The target was a cyanovirin-N domain-containing protein from Calotrichaceae.

Target sequence: MKNLVKNLIKFSGITLTIITPLLAFSQESLAQSSFASSCNNSSIAGDTLSASCRTRNGSFKKTSIRIRGITNNNGNLVSVGRNRASNFQSSCNNIAIAGDTLSANCRRRNGSFNRTSIRVPGIQNKKWHLSY

Starting binder: MKKYTKEELLDMLMDIGDAKIDSLKDFYEAIGVSFEEEDRLIDEAIDEAEEIVDEFEKWLDKQ

Computed backbone of the complex, before any changes:
Amino acid sequence: MKNLVKNLIKFSGITLTIITPLLAFSQESLAQSSFASSCNNSSIAGDTLSASCRTRNGSFKKTSIRIRGITNNNGNLVSVGRNRASNFQSSCNNIAIAGDTLSANCRRRNGSFNRTSIRVPGIQNKKWHLSY
Amino acid sequence: MKKYTKEELLDMLMDIGDAKIDSLKDFYEAIGVSFEEEDRLIDEAIDEAEEIVDEFEKWLDKQ
Repeated sequence: MKNLVKNLIKFSGITLTIITPLLAFSQESLAQSSFASSCNNSSIAGDTLSASCRTRNGSFKKTSIRIRGITNNNGNLVSVGRNRASNFQSSCNNIAIAGDTLSANCRRRNGSFNRTSIRVPGIQNKKWHLSY
Repeated sequence: MKKYTKEELLDMLMDIGDAKIDSLKDFYEAIGVSFEEEDRLIDEAIDEAEEIVDEFEKWLDKQ
């Protein structure tokens, strides 16, 4: 077979390359929050993020949203996507937000706590409303 | 009585819209709509609230 499909596919960084860009495209670039650039005074209670966001006339109004998809994986905050509810608040304490960075003391399987952080993905300021 | 400026009236109307949107977020989650559908419905509510404020501002400007 003169260099046809199967040997090229076995060497195919082409196929892996195609899959890799699709995976990178779907998860990391679309997940980045943008609210921190036009909202301030962020605070968190449980899984509820609050901030003051810039309105159409330049004033600031308070808005809130429940953060989605953040879980505690053995003491580490991780994101499992925006189509699932968060549950980190049930096994983490000392929860804080700074800009788009969520930090907490999260319980490991062995009962000890780990200080961990994650940049909260996917939340925007839509016309002064925190929104996905 | 002339208690309110244009800016204050628009601000009051934005507050009404904000309260509605906050309540809708809670309501949709309480009745269990999917997060994908909630996002669509909340986007629609946000756009509607902005349109109401914009149309009211235009009405005020006609005096």

Every structure and binding effect described here was predicted by computation, not measured.

Round one made the binder substitutions D11L, D18E and K25Q. D11 had formed a salt bridge with target K61, D18 had hydrogen-bonded to target W128 and H129, and K25 to the target backbone at S64 and L130. Adding these was predicted to weaken binding, so the start remained the incumbent, the best design so far. In a shifted pose, E18 bonded to target T63 and H129, but L11 only grazed the surface and Q25 found no lasting partner. Losing the lysine's reach and charge may have mattered.

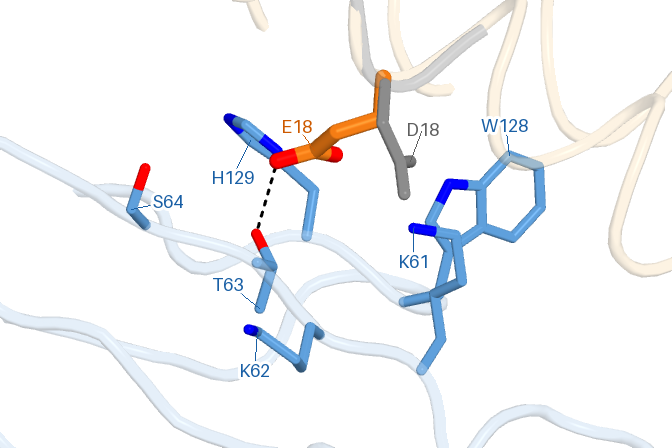
D18E near target T63, W128 and H129, with the old side chain gray, the new one orange and target residues blue. Throughout, dashed lines are the polar contacts of just the one model drawn; the text goes by what most predictions agree on, which may be fewer bonds.

Round two paired D18E with K25R, replacing the same aspartate by target H129 and the lysine that held the target backbone. This variant was predicted to be a better binder and became the incumbent. The longer E18 hydrogen-bonded to target T63, H129 and the S64 backbone, while R25 kept the L130 bond and lay against I65. Both plausibly helped by reaching further along the target's strands.

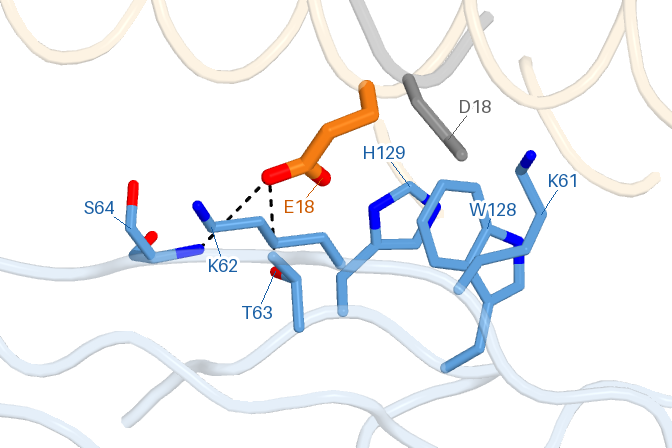
D18E among target T63, S64, W128 and H129.

Next came F35S and E36D. F35 had rested against target R68, N83, R84 and A85, while E36 only brushed N83. The predicted effect was much weaker binding. S35 hydrogen-bonded to target N83, D36 had no stable contact, the pose moved, and binder D39 lost its bridge to target R68. A small hydroxyl was probably a poor substitute for a broad ring.

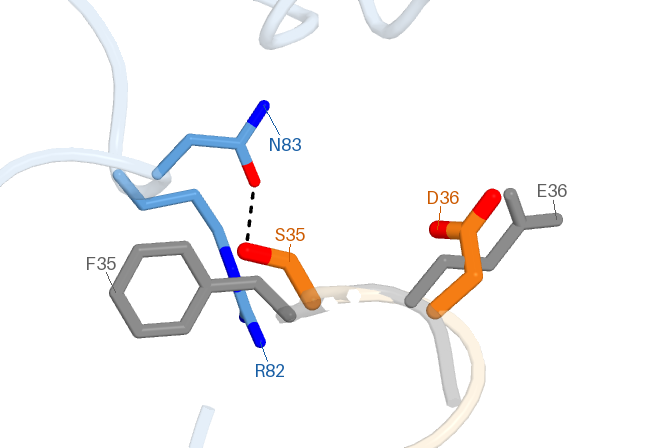
F35S and E36D near target R82 and N83.

Round four tried F35D with I42T, changing that same ring and an isoleucine that skimmed target S131. The calculation suggested far poorer predicted binding. No reliable pose emerged, so I could only suspect the loss of the ring's packing.

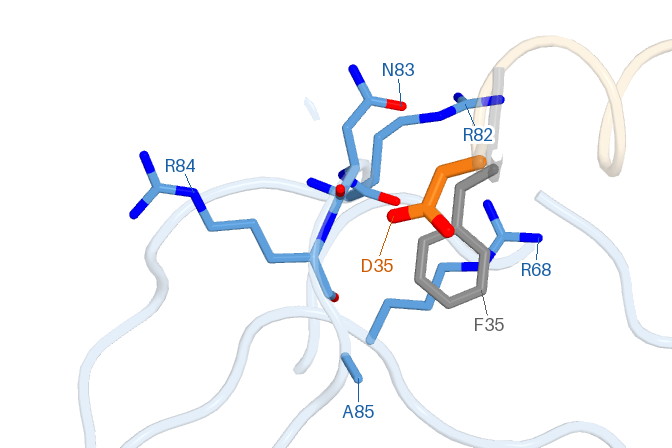
F35D beside target R68 and R82 through A85.

Round five combined E29M, F35H and D39N. Besides the F35 packing, this involved salt bridges from E29 to target R66 and from D39 to target R68 and R82. Swapped into the incumbent, these severely impaired predicted binding. The binder shifted, M29 hardly met target R66, H35 packed only against A85, and N39 hydrogen-bonded to R68. Neutral residues seemed to serve these arginines less well than acids.

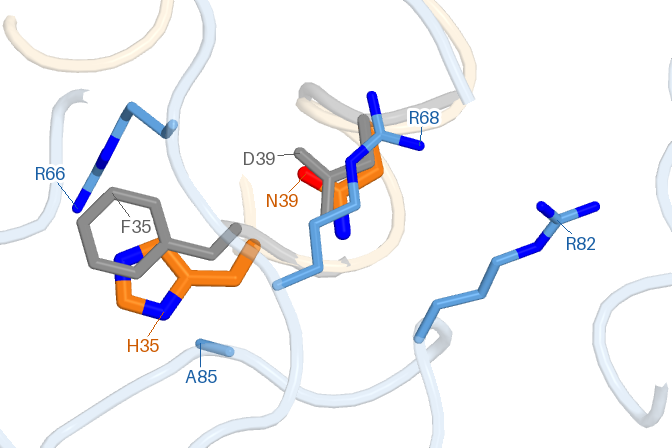
F35H and D39N near target R66, R68, R82 and A85.

Round six brought L10I, G17S and E50D. L10 had no regular partner, G17 was just within reach of target H129, and E50 bridged to target R56 and lay against K127. Adding these was expected to tighten binding, and all were carried forward. I10 stayed out of contact, S17 hydrogen-bonded to target H129, and D50 bridged both R56 and K127 while packing against W128. The shorter acid may have fitted better between the positive charges, though its share of the gain was not isolated.

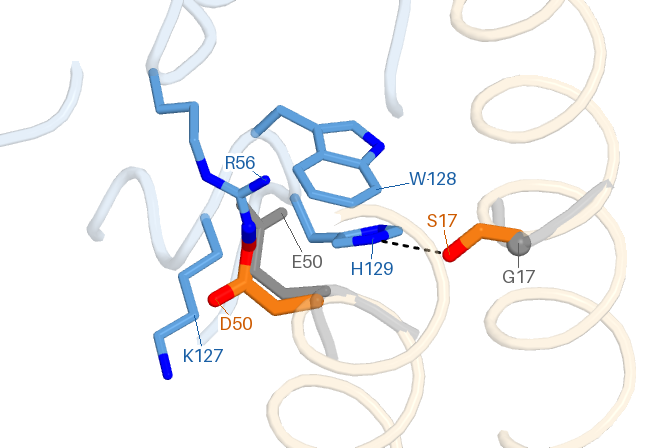
E50D and G17S with target R56, K127, W128 and H129.

Round seven tested F35M and D39L, replacing the ring on the target's N83 loop and the acid between its R68 and R82. The variant was modelled as a far worse binder. M35 kept the ring's packing partners, but L39 merely leaned on target R82 and Y132. That pointed toward the lost salt bridges, although methionine may also have been an imperfect stand-in.

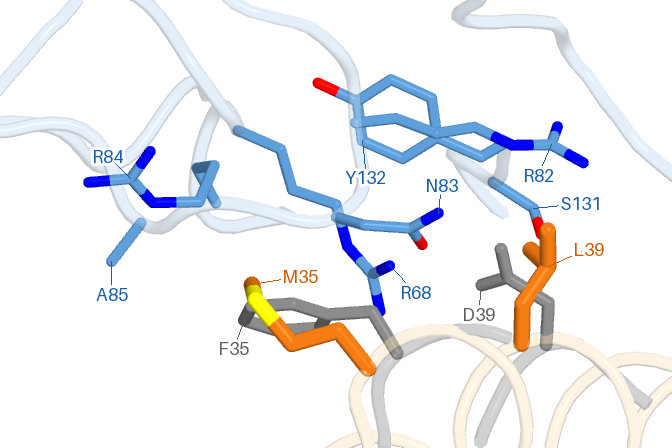
F35M and D39L near target R68, R82 through A85, and Y132.

In round eight the substitutions were E18D, F35K and E36A. E18 had bonded to target T63, S64 and H129, F35 covered the N83 loop, and E36 now bonded to N83 while lying near the target's acidic E28. The computed effect was a steep fall in binding. There was no trustworthy pose, but a lysine among the target's arginines was a plausible liability.

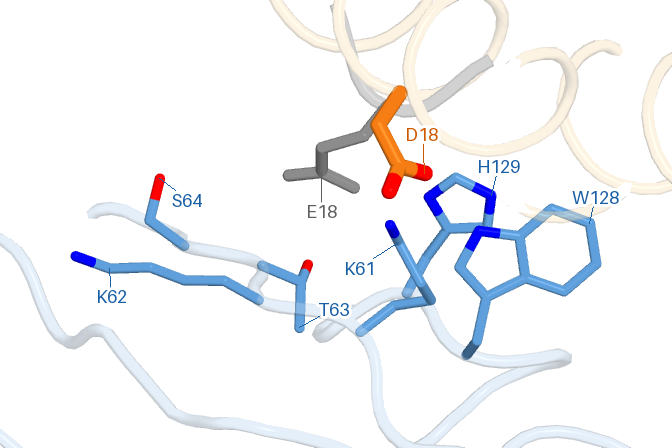
E18D near target T63, S64 and H129.

Round nine introduced S17H, D39Y and I46W. S17 had bonded to target H129, D39 held the arginines, and I46 nestled against target K126, K127 and H129. The modelling predicted much poorer binding. The binder took a different pose, with H17 grazing target W128, Y39 against R68 and N83, and W46 against W128 and H129. Added bulk and lost charge could each have displaced it.

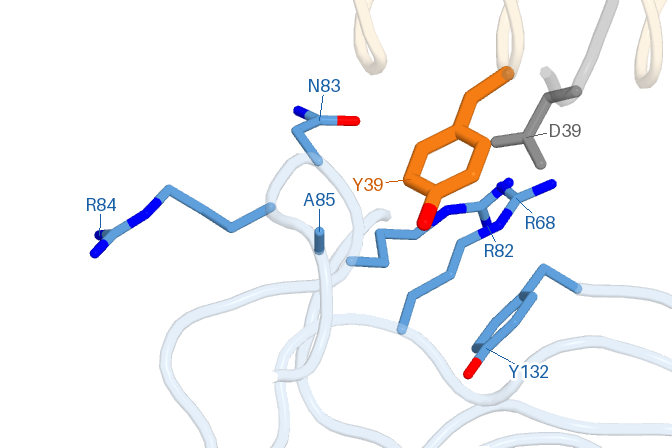
D39Y near target R68, R82, N83 and Y132.

Round ten made D15E, I21Y and E38D. D15 had bridged to target K61, I21 had packed against target H129, and E38 had bridged to target R68. Swapped in, these badly impaired predicted binding. Without a dependable pose the cause remained open: the acids kept their charge but changed length, and tyrosine needed more room.

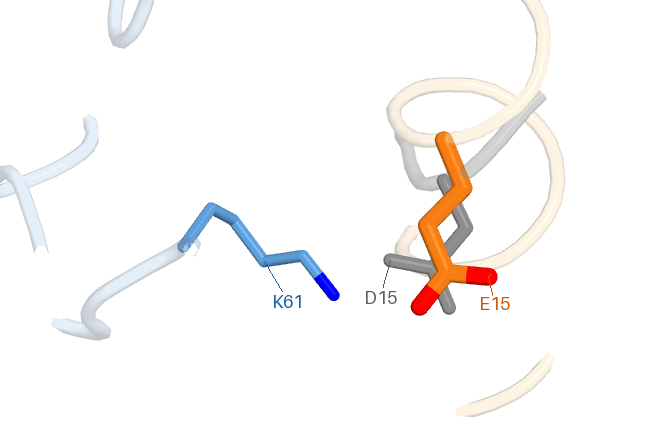
D15E beside target K61.

Then came E36Q and D43Q, at the glutamate bonded to target N83 and the aspartate bridged to target K126. Adding these was expected to make binding weaker. Q36 scarcely reached target N83, and Q43 held K126 through a hydrogen bond and packing. A neutral amide probably gave less than the charge pair had.

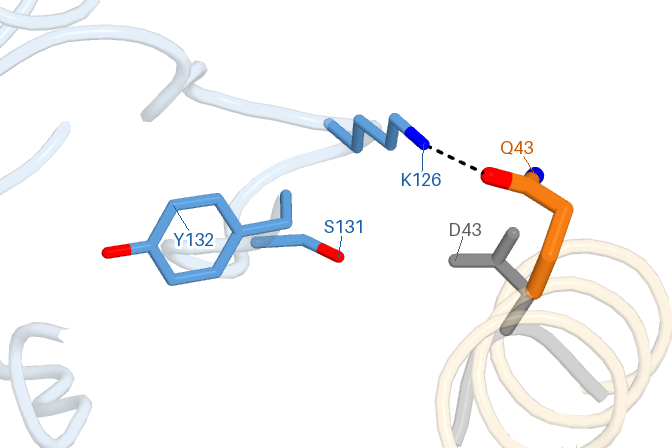
D43Q near target K126, S131 and Y132.

Round twelve combined S17T, E36G and A49P. S17 and E36 had bonded to target H129 and N83 respectively, and A49 lightly touched target W128. This was predicted to be a far worse binder. No credible pose was found; glycine and proline both tend to destabilize helices, so the binder's second helix may have suffered.

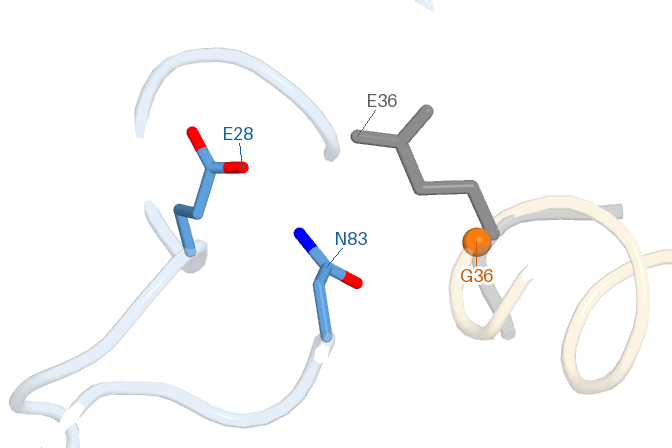
E36G near target E28 and N83.

Round thirteen tried D39V and I46M, changing the acid at target R68 and R82 and the isoleucine against target K126, K127 and H129. The expected effect was far weaker binding. The pose was too uncertain to read, but the result matched the other variants that gave up the charge at binder position 39.

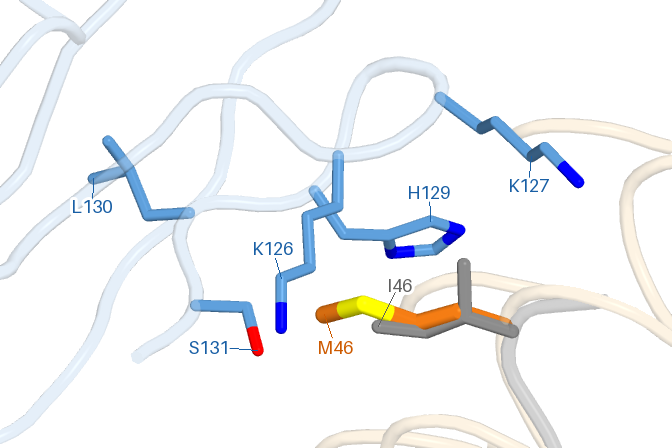
I46M near target K126, K127 and H129.

Round fourteen made D11R and A49L, where D11 had bridged to target K61 and A49 skimmed target W128. The calculation predicted essentially unchanged binding, and the incumbent stayed. R11 hydrogen-bonded to the backbone of target F60, and L49 made no lasting contact. The D11 bridge therefore looked replaceable.

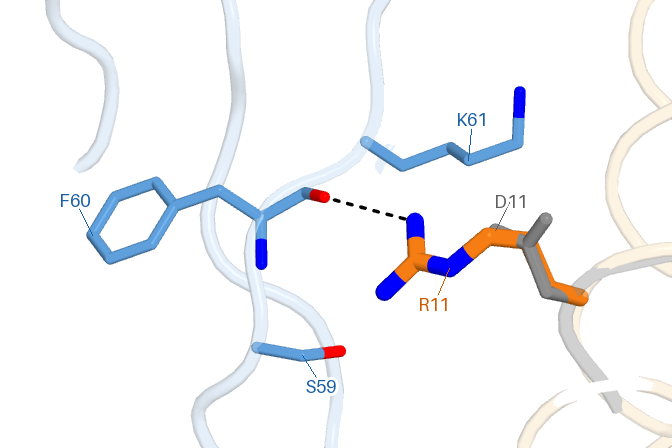
D11R near target S59, F60 and K61.

Round fifteen brought E36A, E38K and D54W. E36 had bonded to target N83, E38 had bridged to R68, and D54 barely reached R56. Swapped into the incumbent, these impaired predicted binding. W54 packed against target R56, but A36 lost contact, K38 faced the positive R68, and binder F35 slipped off target R84 and A85. Charge repulsion was a likely contributor.

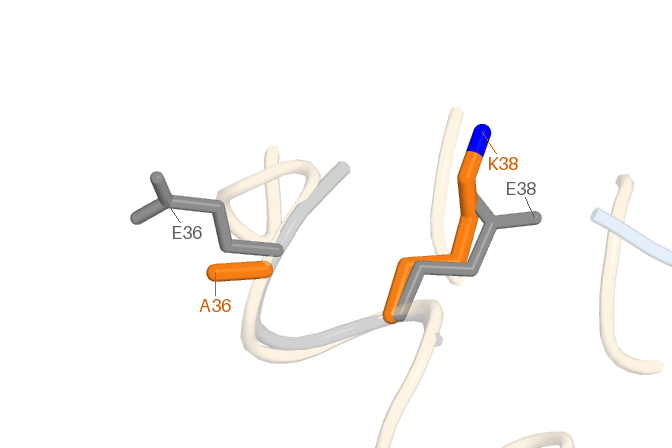
E38K and E36A, with no target residue close enough to draw.

Round sixteen paired F35A with A49G, at the ring on the target's N83 loop and the alanine by target W128. Adding these was predicted to weaken binding. A35 retained only target N83, and G49 had no steady partner. Lost packing again seemed responsible, though the smaller setback hinted that the earlier F35 variants had paid for more than a missing ring.

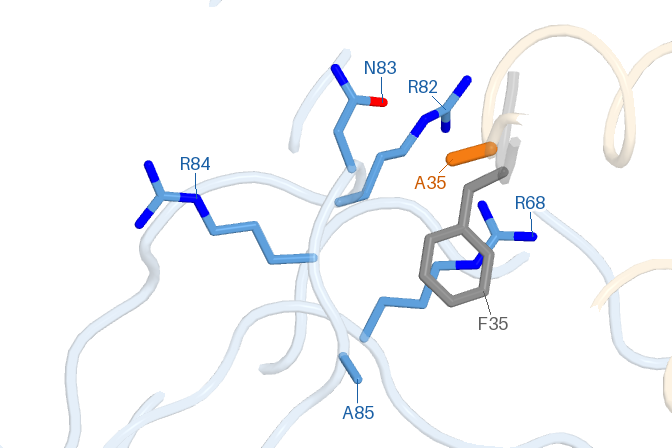
F35A near target R68 and R82 through A85.

Round seventeen tested K20Y and D22H. K20 had no consistent target contact, and D22 only grazed target S64. The variant was predicted to be a better binder and became the incumbent. Y20 stayed off the target, while H22 packed against target S64 and hydrogen-bonded to its side chain and backbone. That made histidine the likelier contributor, even as binder S17 lost its bond to target H129 and binder R25 switched from target L130 to S131.

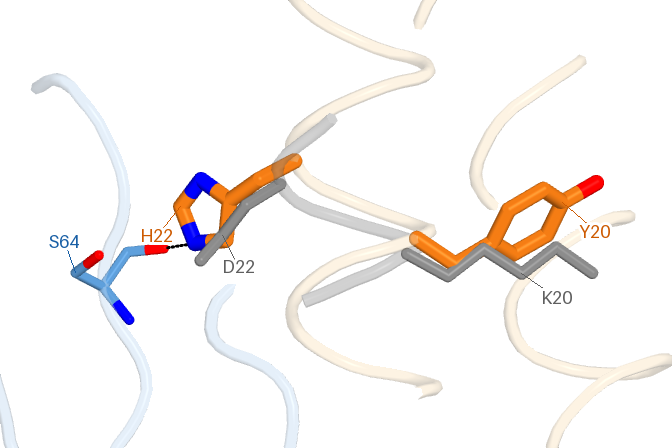
D22H and K20Y, shown with target S64.

Round eighteen made E18Q and D39Y, replacing the glutamate bonded to target T63, S64 and H129 and the aspartate bridged to target R68 and R82. The predicted effect was much weaker binding. In a shifted pose, Q18 bonded to the backbone of target W128, Y39 rested on Y132, and binder H22 let go of target S64. Removing these acids apparently loosened both helices' modelled hold.

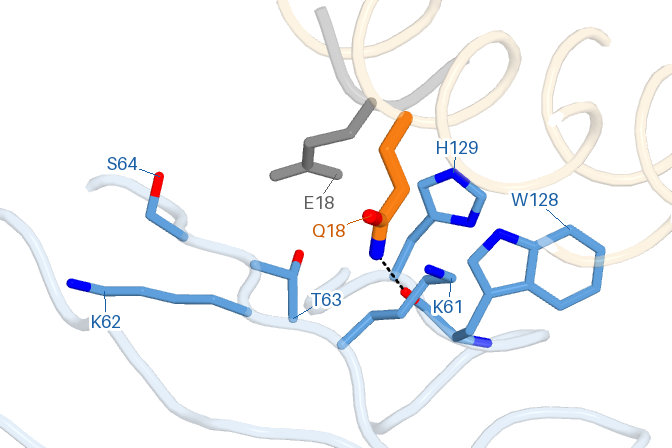
E18Q near target K61, T63, S64, W128 and H129.

Round nineteen tried E18D and H22D, restoring the starting residues at positions that both bonded to target S64. The modelling predicted poorer binding. D18 only packed against target W128, and D22 hardly reached S64. The aspartates were probably too short to maintain the hydrogen bonds.

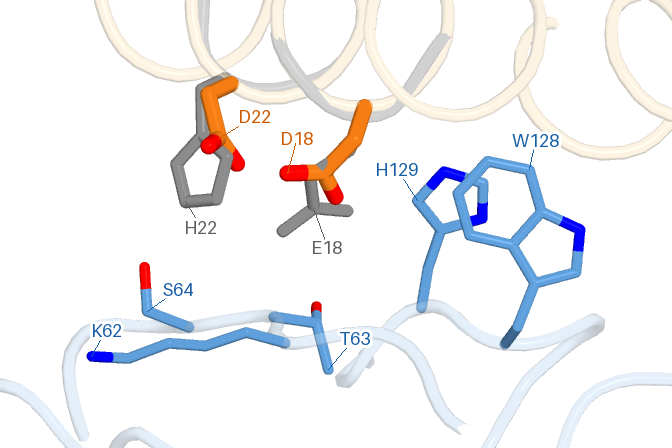
E18D and H22D near target T63, S64, W128 and H129.

The best design overall was thus round seventeen's, carrying L10I, G17S, D18E, K20Y, D22H, K25R and E50D. It was predicted to bind far better than the start, with a confidently modelled interface.

Final binder: MKKYTKEELIDMLMDISEAYIHSLRDFYEAIGVSFEEEDRLIDEAIDEADEIVDEFEKWLDKQ

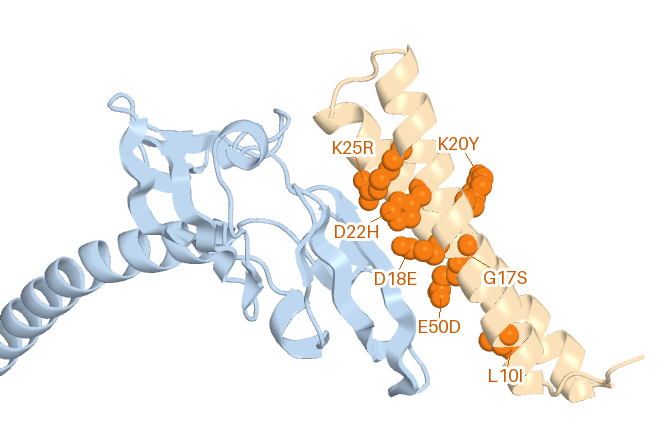
The final complex, with the target pale blue, the binder pale orange and the changed side chains as orange spheres.

So what did this target want? The predictions favored acids facing its many positive charges: binder D39 at target R68 and R82, E38 at R68, D43 at K126, D47 at K127, D50 at R56 and K127, and D15 at K61. They favored hydrophobic packing from binder F35 on the target's N83 loop, I46 beside target K126, K127 and H129, and M14 against target W128, although M14 and D47 were never varied. Along the target's strands they favored side chains long enough to hydrogen-bond: binder E18 to target T63, S64 and H129, H22 to S64, and R25 to S131.

The things to avoid, bearing in mind that the substitutions always came in groups, were neutralizing binder D39, replacing F35, shortening E18, putting lysine beside the target's arginines, and placing glycine or proline in the binder's second helix.